Q: The target is a C_GCAxxG_C_C family protein from Bacillota.

Target sequence: MNREDYAVSLRNRGYNCAQAVICAFADQCDLSEEQLFAVSECFGSGLGCTEGTCGALTAACMLAGLTTSSRHLDHPDSKARTYMTERNVIHDFKQQAGALVCRDIKGLDTGKVLCECEECVRIAVRLAEQYLFAQEVE

Starting minibinder: SLKIEYKELIRIARDTIRAIEANPGLTAKQAVDIFLASAKDLVKKYDDKKVKRFYDNAAEIKKLYKPDDDASNAKSMLEEIVEQLLKAQ

The two are predicted to dock like this:
């Protein structure tokens, strides 16, 4: 089962979109799945209120932090590295999902859904694989 | 193999990293200015979407530095550009 299908399966078991995306990469993280599940829970449905950023996208950005941060607490020096990577994720997500904010993607003001939540999860997983967990150059 | 414009941007990023290493007094903003100045003609010459995106992202990230942020933040960003351009597309 590829990671997109796995993330969708997590969502079908009751994970929200943020939980589904980040927990699909639990084997690549040095946090437990329980920790990833808990910390990401607040980001579902646009911060639980639809006014926030898409939870699937936010989870991919959290993965960018986990993979690119130097974790140098005494000399923070990796923020721009994380921003460079996540800007690529964000740009491509916007192109594919149509917007960044939950209520805009869901069409809550316009009546027109730009991207279904399952597809947002799949987009975020593909972008995390592309930009954060890239294959070796052959 | 990589496109020529990717190889050239990698070279420019690596040259800028060497300039940072040779000049410990550089700020992050100064280091990014060196990169942008060096890459400006490449961006115009090839009109490549990915090269332009990295250039524009670096310019926008520069605006987010504090004036005294040291060049280690710029170095790490340039290393990410190199790494991303070397990945399978």
């Amino acid at each position: 089962m590829n990671r997109e299908d796995y993330a969708v399966s997590l969502r079908n078991r009751g994970y929200n979109c943020a939980q589904a995306v980040i927990c699909a990469f639990a084997d690549q993280c040095d946090l437990s799945e329980e920790q990833l599940f808990a910390v990401s829970e607040c980001f579902g449905s646009g911060l639980g209120c639809t006014e926030g950023t898409c939870g699937a996208l936010t989870a991919a950005c959290m993965l960018a932090g986990l993979t690119t941060s130097s974790r140098h607490l005494d000399h923070p020096d990796s923020k721009a590295r994380t921003y460079m990577t996540e800007r690529n994720v964000i740009h491509d997500f916007k192109q594919q999902a149509g917007a960044l904010v939950c209520r805009d993607i869901k069409g809550l003001d316009t009546g027109k859904v730009l991207c279904e939540c399952e597809e947002c999860v799949r987009i975020a997983v593909r972008l995390a694989e592309q930009y954060l967990f890239a294959q070796e150059v052959e | 193999s990589l496109k020529i414009e990717y190889k050239e941007l990698i070279r420019i990023a690596r040259d800028t990293i060497r300039a940072i290493e040779a000049n410990p007094g550089l700020t992050a903003k100064q280091a990014v200015d060196i990169f942008l100045a060096s890459a400006k003609d490449l961006v115009k010459k090839y009109d490549d979407k990915k090269v332009k995106r990295f250039y524009d992202n670096a310019a926008e990230i520069k605006k987010l530095y504090k004036p005294d942020d040291d060049a280690s933040n710029a170095k790490s960003m340039l290393e990410e550009i190199v790494e991303q351009l070397l990945k399978a597309q």

A: All structures here are computed, and each sequence change's effect is inferred from a predicted interface rather than measured.

Q: Binder N73 rests against target D77 and K79. Describe the change in predicted affinity from N73E.

A: Predicted affinity holds steady. The glutamate hydrogen-bonds to the target backbone and forms a salt bridge with K79, but binder D69 loses its own bridge to that lysine, so the changes may cancel.

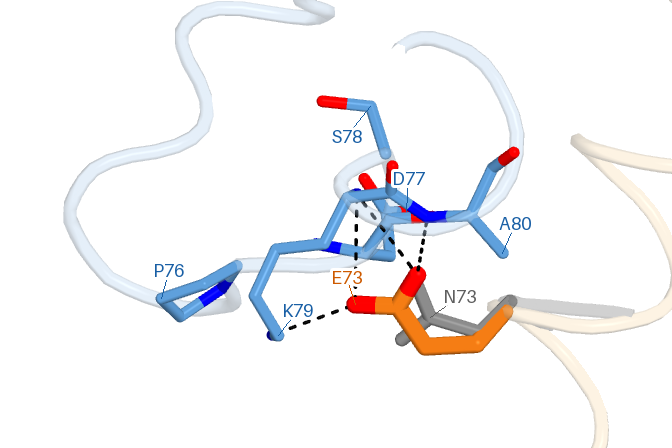
N73E beside target D77, K79 and A80, with the old side chain gray, the new one orange and target residues blue. Here and below, any dashes link polar atoms that lie close in one sampled model; only those that persist from model to model count as bonds in the text.

Q: Binder I4 has no steady target contact, and K87 hydrogen-bonds to target Y131's backbone. Does I4L with K87R strengthen binding?

A: No, predicted binding stays roughly where it was. The arginine makes the same bond, and the leucine also stays off the target.

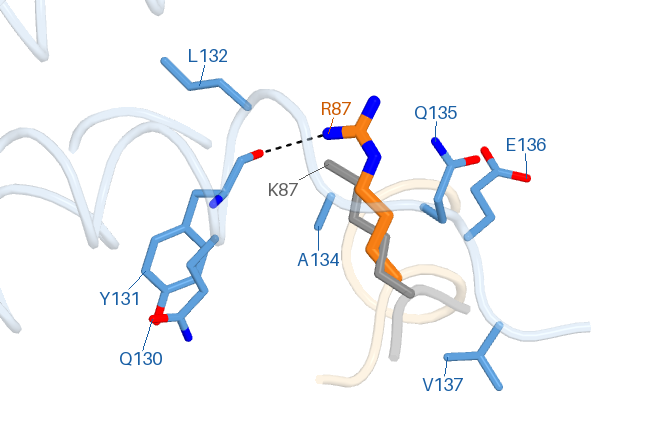
K87R near target Y131 and A134.

Q: Binder F54 touches target M84, while S76 hydrogen-bonds to target D77 and R81. How do F54Y and S76D change affinity?

A: They probably leave it unchanged. The tyrosine adds a hydrogen bond to target N88, perhaps offsetting an aspartate that loses the serine's bonds and sits near negative D77.

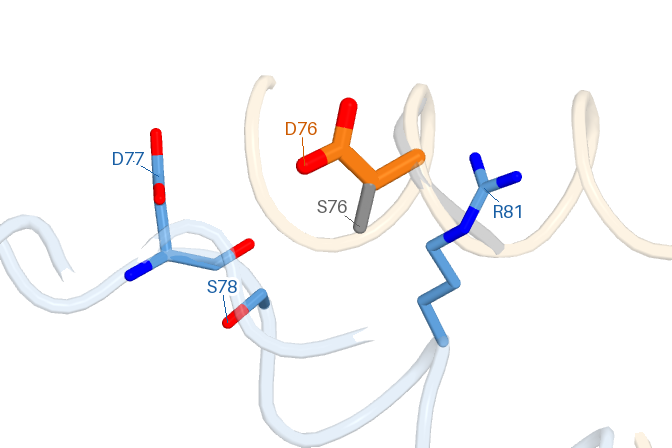
S76D beside target D77 and R81.

Q: Binder Y65, in a loop, lies against target A80. Would Y65F, together with I4L and K87R, disrupt binding?

A: No, predicted binding improves greatly, and this mutant becomes the current lead. The phenylalanine still meets A80, and binder N73 gains hydrogen bonds to the target backbone at S78 and A80. The other two substitutions did little by themselves, which points to Y65F. Dropping the hydroxyl may suit this snug, nonpolar spot.

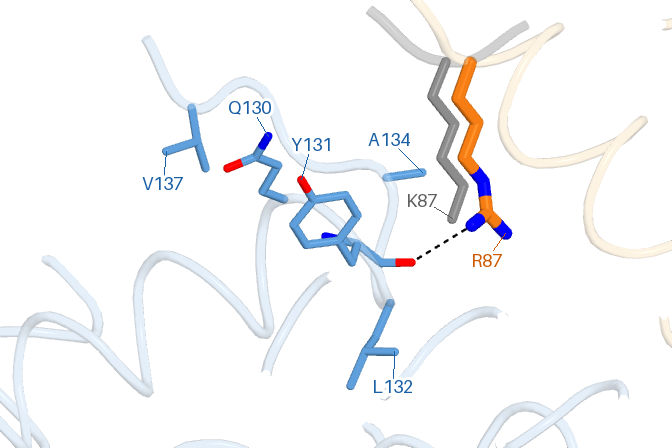
K87R near target Y131 and V137.

Q: Binder L64 leans on target Y83. Suppose someone swapped in L64V. Would that be an upgrade?

A: No, the prediction is more of a wash. Valine still reaches the ring, so a smaller nonpolar group seems sufficient.

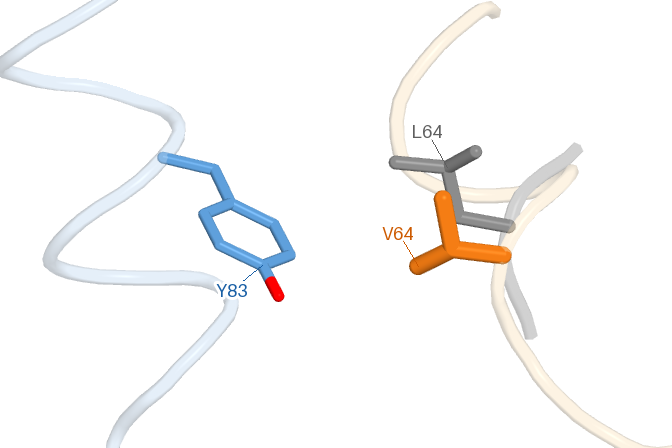
L64V beside target Y83.

Q: Binder N73 bonds to the target backbone from S78 to A80. Binder E80 pairs with target R81 and touches M84 and T85. Describe the predicted effect of N73D with E80Y.

A: Predicted affinity falls. The aspartate gains a salt bridge to target K79 but loses the S78 bond. The tyrosine cannot form E80's salt bridge, and binder S76 loses its bond to target D77. Either substitution could be responsible.

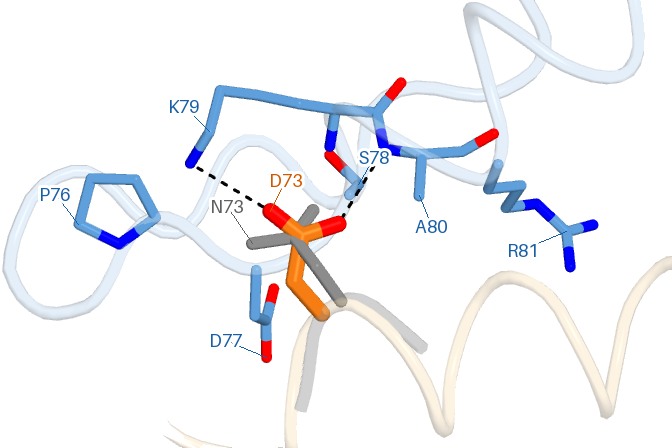
N73D among target S78, K79 and A80.

Q: Binder A28, on the second helix, has no steady target contact. Does A28F strengthen the binder's hold?

A: Yes, it strengthens predicted binding and joins the current lead. The ring reaches target A80, and binder F65 now touches target K79 too. The larger side chain probably fills space around the small alanine.

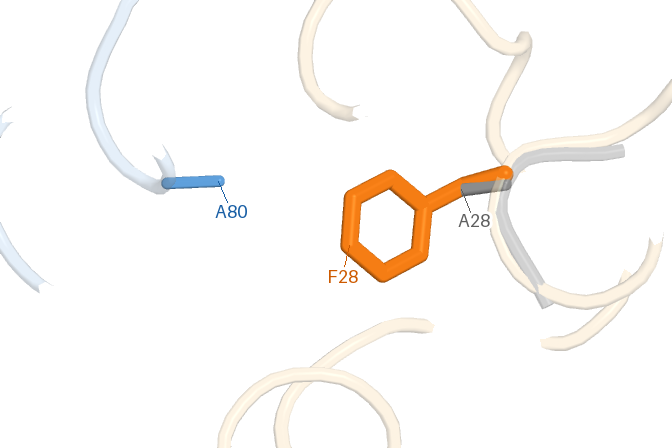
A28F beside target A80.

Q: Binder I61 nestles among target A80, Y83, M84 and R87, and L64 touches Y83. How do I61F and L64M change affinity?

A: They probably lower it. Both keep their partners, but binder F28 loses target A80 and binder N57 loses a hydrogen bond to target N88. The extra bulk may crowd a site that is already full.

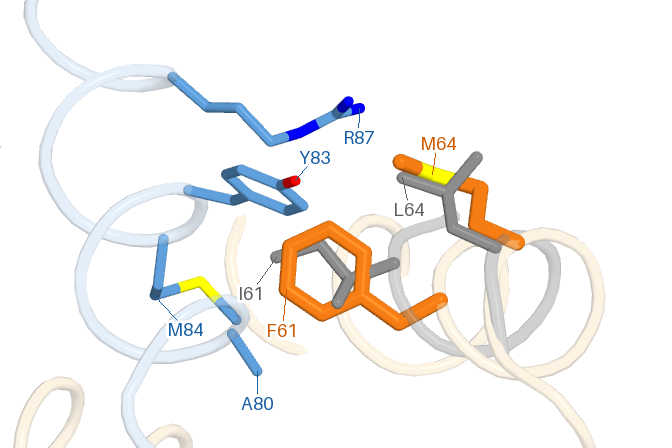
I61F and L64M against target A80, Y83, M84 and R87.

Q: Binder N57 hydrogen-bonds to target R87 and N88, a turn away from I61 and its four neighbours. Would N57L with I61R disrupt binding?

A: Yes, predicted binding is severely disrupted, and the model finds no reliable docking arrangement. Leucine cannot make those bonds, and arginine would bring positive charge into a largely nonpolar site beside target R87. Both are plausible causes.

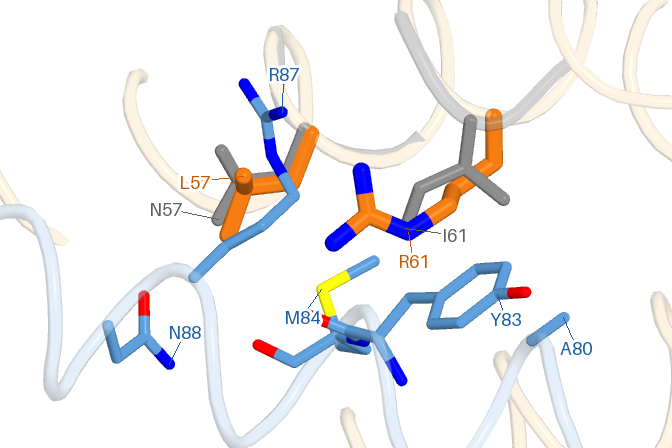
N57L and I61R, overlaid on the earlier design's pose, near target M84, R87 and N88.

Q: Binder F28 touches target A80, while binder E79 and E83 form salt bridges with target R81. Would swapping in F28Y, E79P and E83A be an upgrade?

A: No, it is predicted to be a wash. The tyrosine keeps the A80 contact. Both bridges vanish, as does binder E80's, but so does a repulsion between binder E83 and target E136. These charge pairs may contribute little overall.

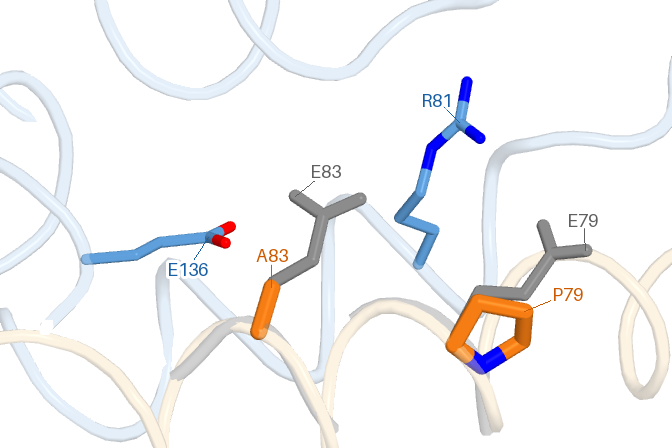
E79P and E83A near target R81 and E136.

Q: Binder R53 pairs with target D92 and hydrogen-bonds to H91 and Y131. Binder N73 grips the target backbone, and E80 bonds to target R81 and T85. Describe the predicted effect of R53E, N73I and E80L.

A: Predicted affinity falls sharply. The glutamate faces negative D92, while isoleucine and leucine keep their packing but lose their polar bonds. Three polar anchors go at once, so their shares cannot be separated.

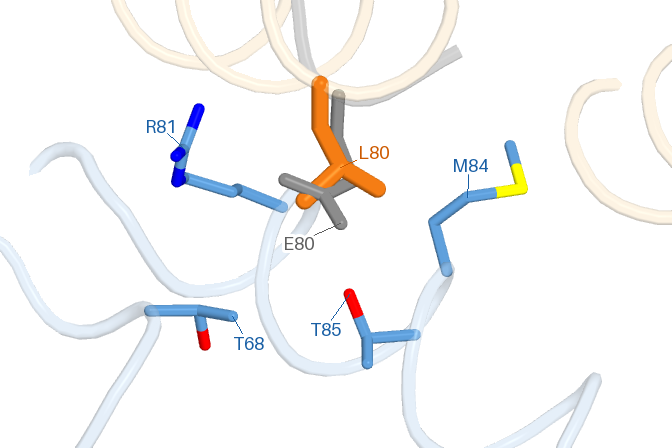
E80L beside target R81, M84 and T85.

Q: Binder F54 touches target M84, and E79 pairs with target R81. Binder R87 bonds to the target backbone at Y131 and A134 and rests against E136. Do F54N, E79S and R87D strengthen binding?

A: No, predicted binding gets much weaker. The asparagine only grazes M84, the other two lose contact, and the remaining bridges to R81 disappear. Losing those bridges was tolerated earlier, so positions 54 and 87 are likelier causes. Aspartate cannot donate arginine's hydrogen bonds and may repel E136.

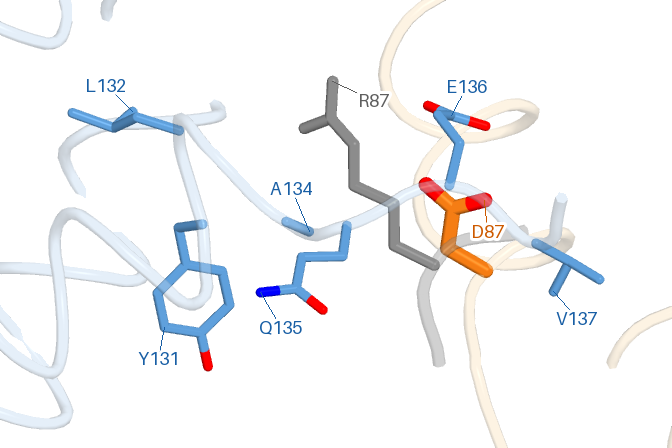
R87D near target Y131, A134 and E136.

Q: Binder L2 touches target V137. How does L2W change affinity?

A: It probably leaves it unchanged. The tryptophan makes no lasting contact, suggesting that this touch near the target's tail is dispensable.

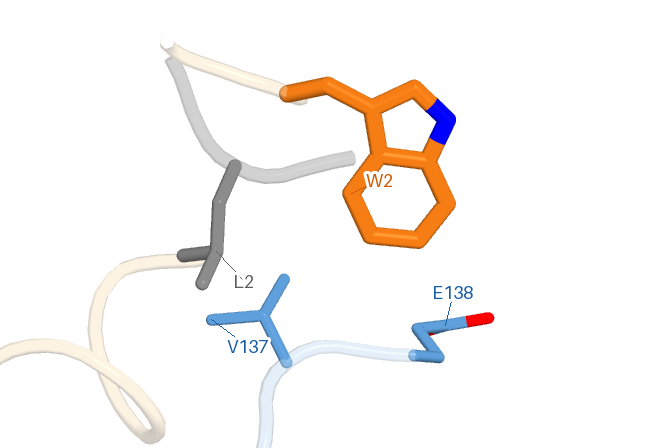
L2W near target V137 and E138.

Q: Binder S72 just brushes target P76 and D77. Would S72A disrupt binding?

A: No, predicted binding looks undisturbed. Alanine skims the same loop, so the hydroxyl seems unimportant.

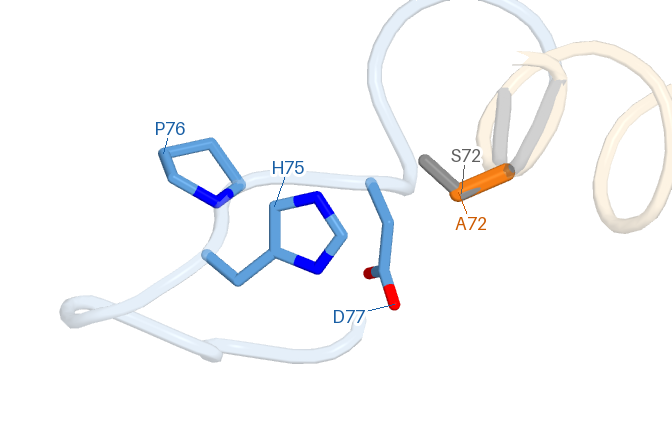
S72A near target H75, P76 and D77.

Q: Binder E80 lies against target R81, M84 and T85, with a salt bridge to R81. Would E80Y alone be an upgrade?

A: No, a predicted downgrade. The tyrosine keeps a hydrogen bond to T85 but loses the bridge, and binder S76 again loses its bond to target D77. Since the bridge has disappeared before without a penalty, the ring's bulk may be unsettling neighbouring contacts.

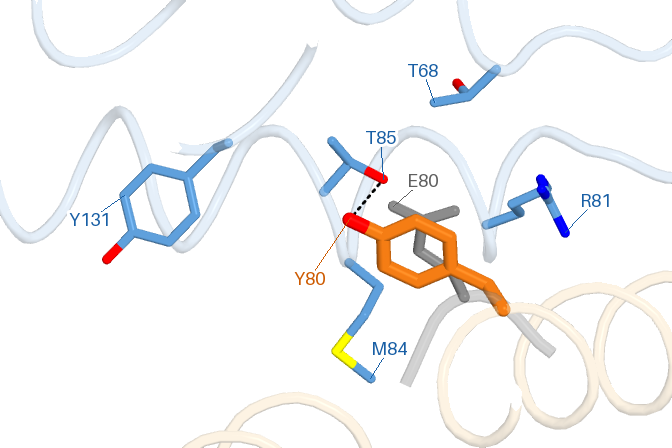
E80Y beside target R81, M84 and T85.

Q: Binder K50 has no steady target contact, and F54 sits against target M84. Describe the predicted effect of K50M with F54I.

A: Predicted affinity rises, and both enter the current lead. The methionine stays off the target and the isoleucine hardly reaches M84. Target N88 now bonds to binder Q84 instead of N57. These contacts don't clearly explain the gain.

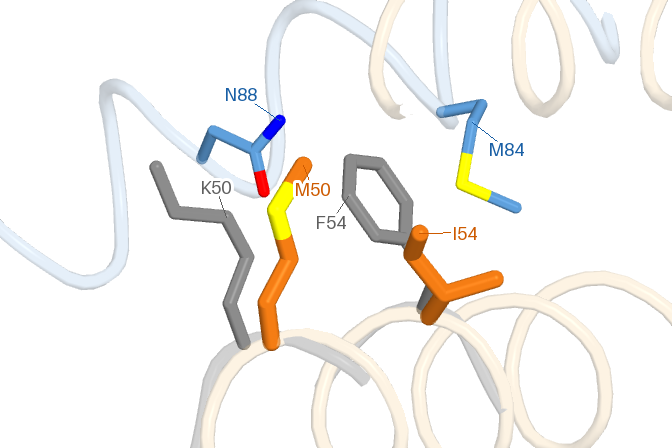
K50M and F54I near target M84 and N88.

Q: Binder K49 has no steady target contact, and I54 grazes target M84. Does K49E with I54F strengthen binding?

A: No, predicted binding stays about level. The phenylalanine regains M84, and the glutamate brushes target H91. This hints that the previous gain did not depend on isoleucine, though K49E clouds the comparison.

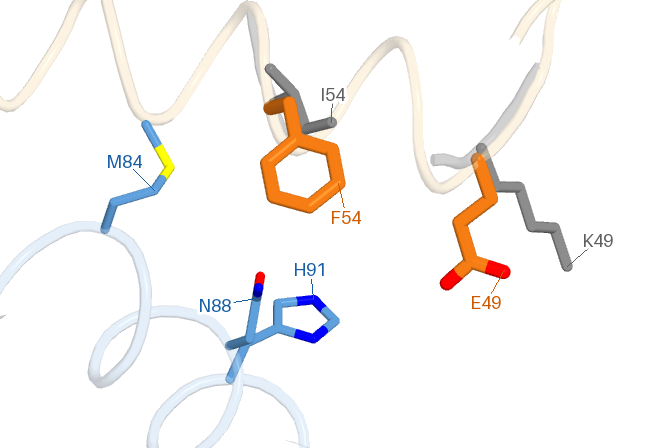
K49E and I54F near target M84 and H91.

Q: Binder R53 bonds to target D92 and Y131, I61 fills the site between target A80 and R87, and binder R87 now just brushes Y131. How do R53M, I61V and R87Y change affinity?

A: They probably lower it greatly, and no dependable pose emerges. Methionine cannot form the salt bridge and valine may underfill the site, but no substitution is isolated.

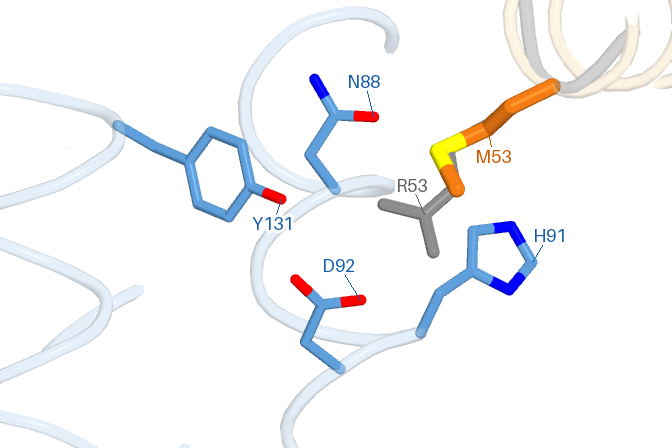
R53M, overlaid on the earlier design's pose, near target D92 and Y131.

Q: Binder E60 rests on target R87, and F65 covers target K79 and A80. Would E60D with F65N disrupt binding?

A: Yes, predicted binding weakens. The aspartate gains a salt bridge to R87, but the asparagine makes only glancing contact and binder F28 loses A80. Lost nonpolar packing probably outweighs the new charge pair.

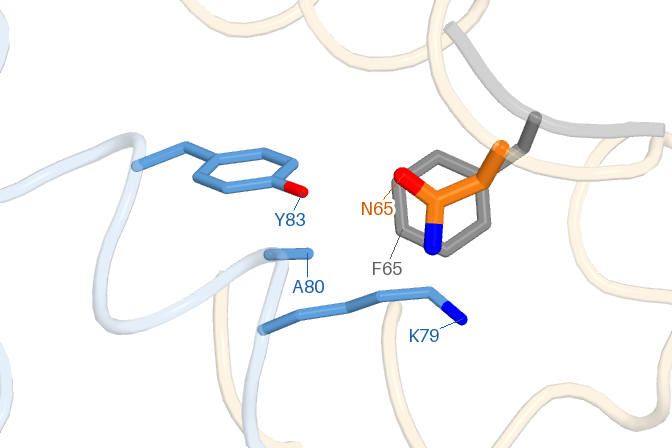
F65N near target K79, A80 and Y83.

Q: Which design is best overall?

A: The one carrying I4L, A28F, K50M, F54I, Y65F and K87R. It has a confidently modelled interface and is predicted to bind far better than the start.

Final sequence: SLKLEYKELIRIARDTIRAIEANPGLTFKQAVDIFLASAKDLVKKYDDKMVKRIYDNAAEIKKLFKPDDDASNAKSMLEEIVEQLLRAQ

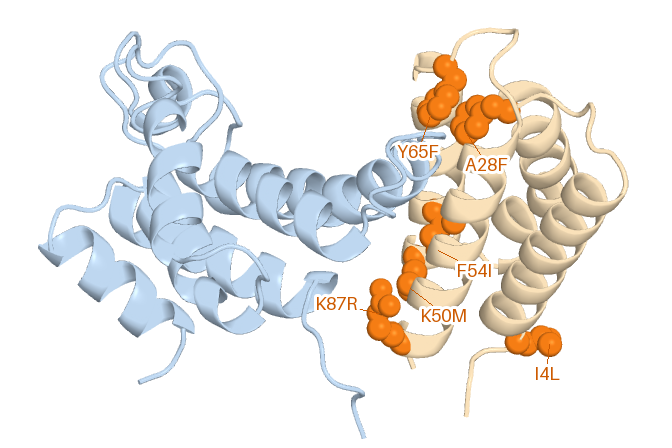
The final complex, with the target pale blue, the binder pale orange and the changed side chains as orange spheres.

Q: What does this target want from a binder?

A: The predictions favor close nonpolar packing around target A80, Y83 and M84. That means aromatic rings at binder positions 28 and 65, preferably phenylalanine at 65, isoleucine at 61, and leucine or valine at 64, supported by binder M77 and I81.

Around that patch, they favor keeping binder R53 opposite target D92, binder N57 beside target R87, binder N73 on the target backbone from S78 to A80, and binder E80 by target R81 and T85, though only E80's case rests on a lone substitution that did harm. Binder positions 2 and 72 look tolerant, and extra salt bridges bring no clear benefit.

They disfavor tyrosine at binder position 80. Less certainly, because these changes came in combinations, they argue against bulk or charge at 61, a small polar residue at 65, and acidic residues at 53 or 87.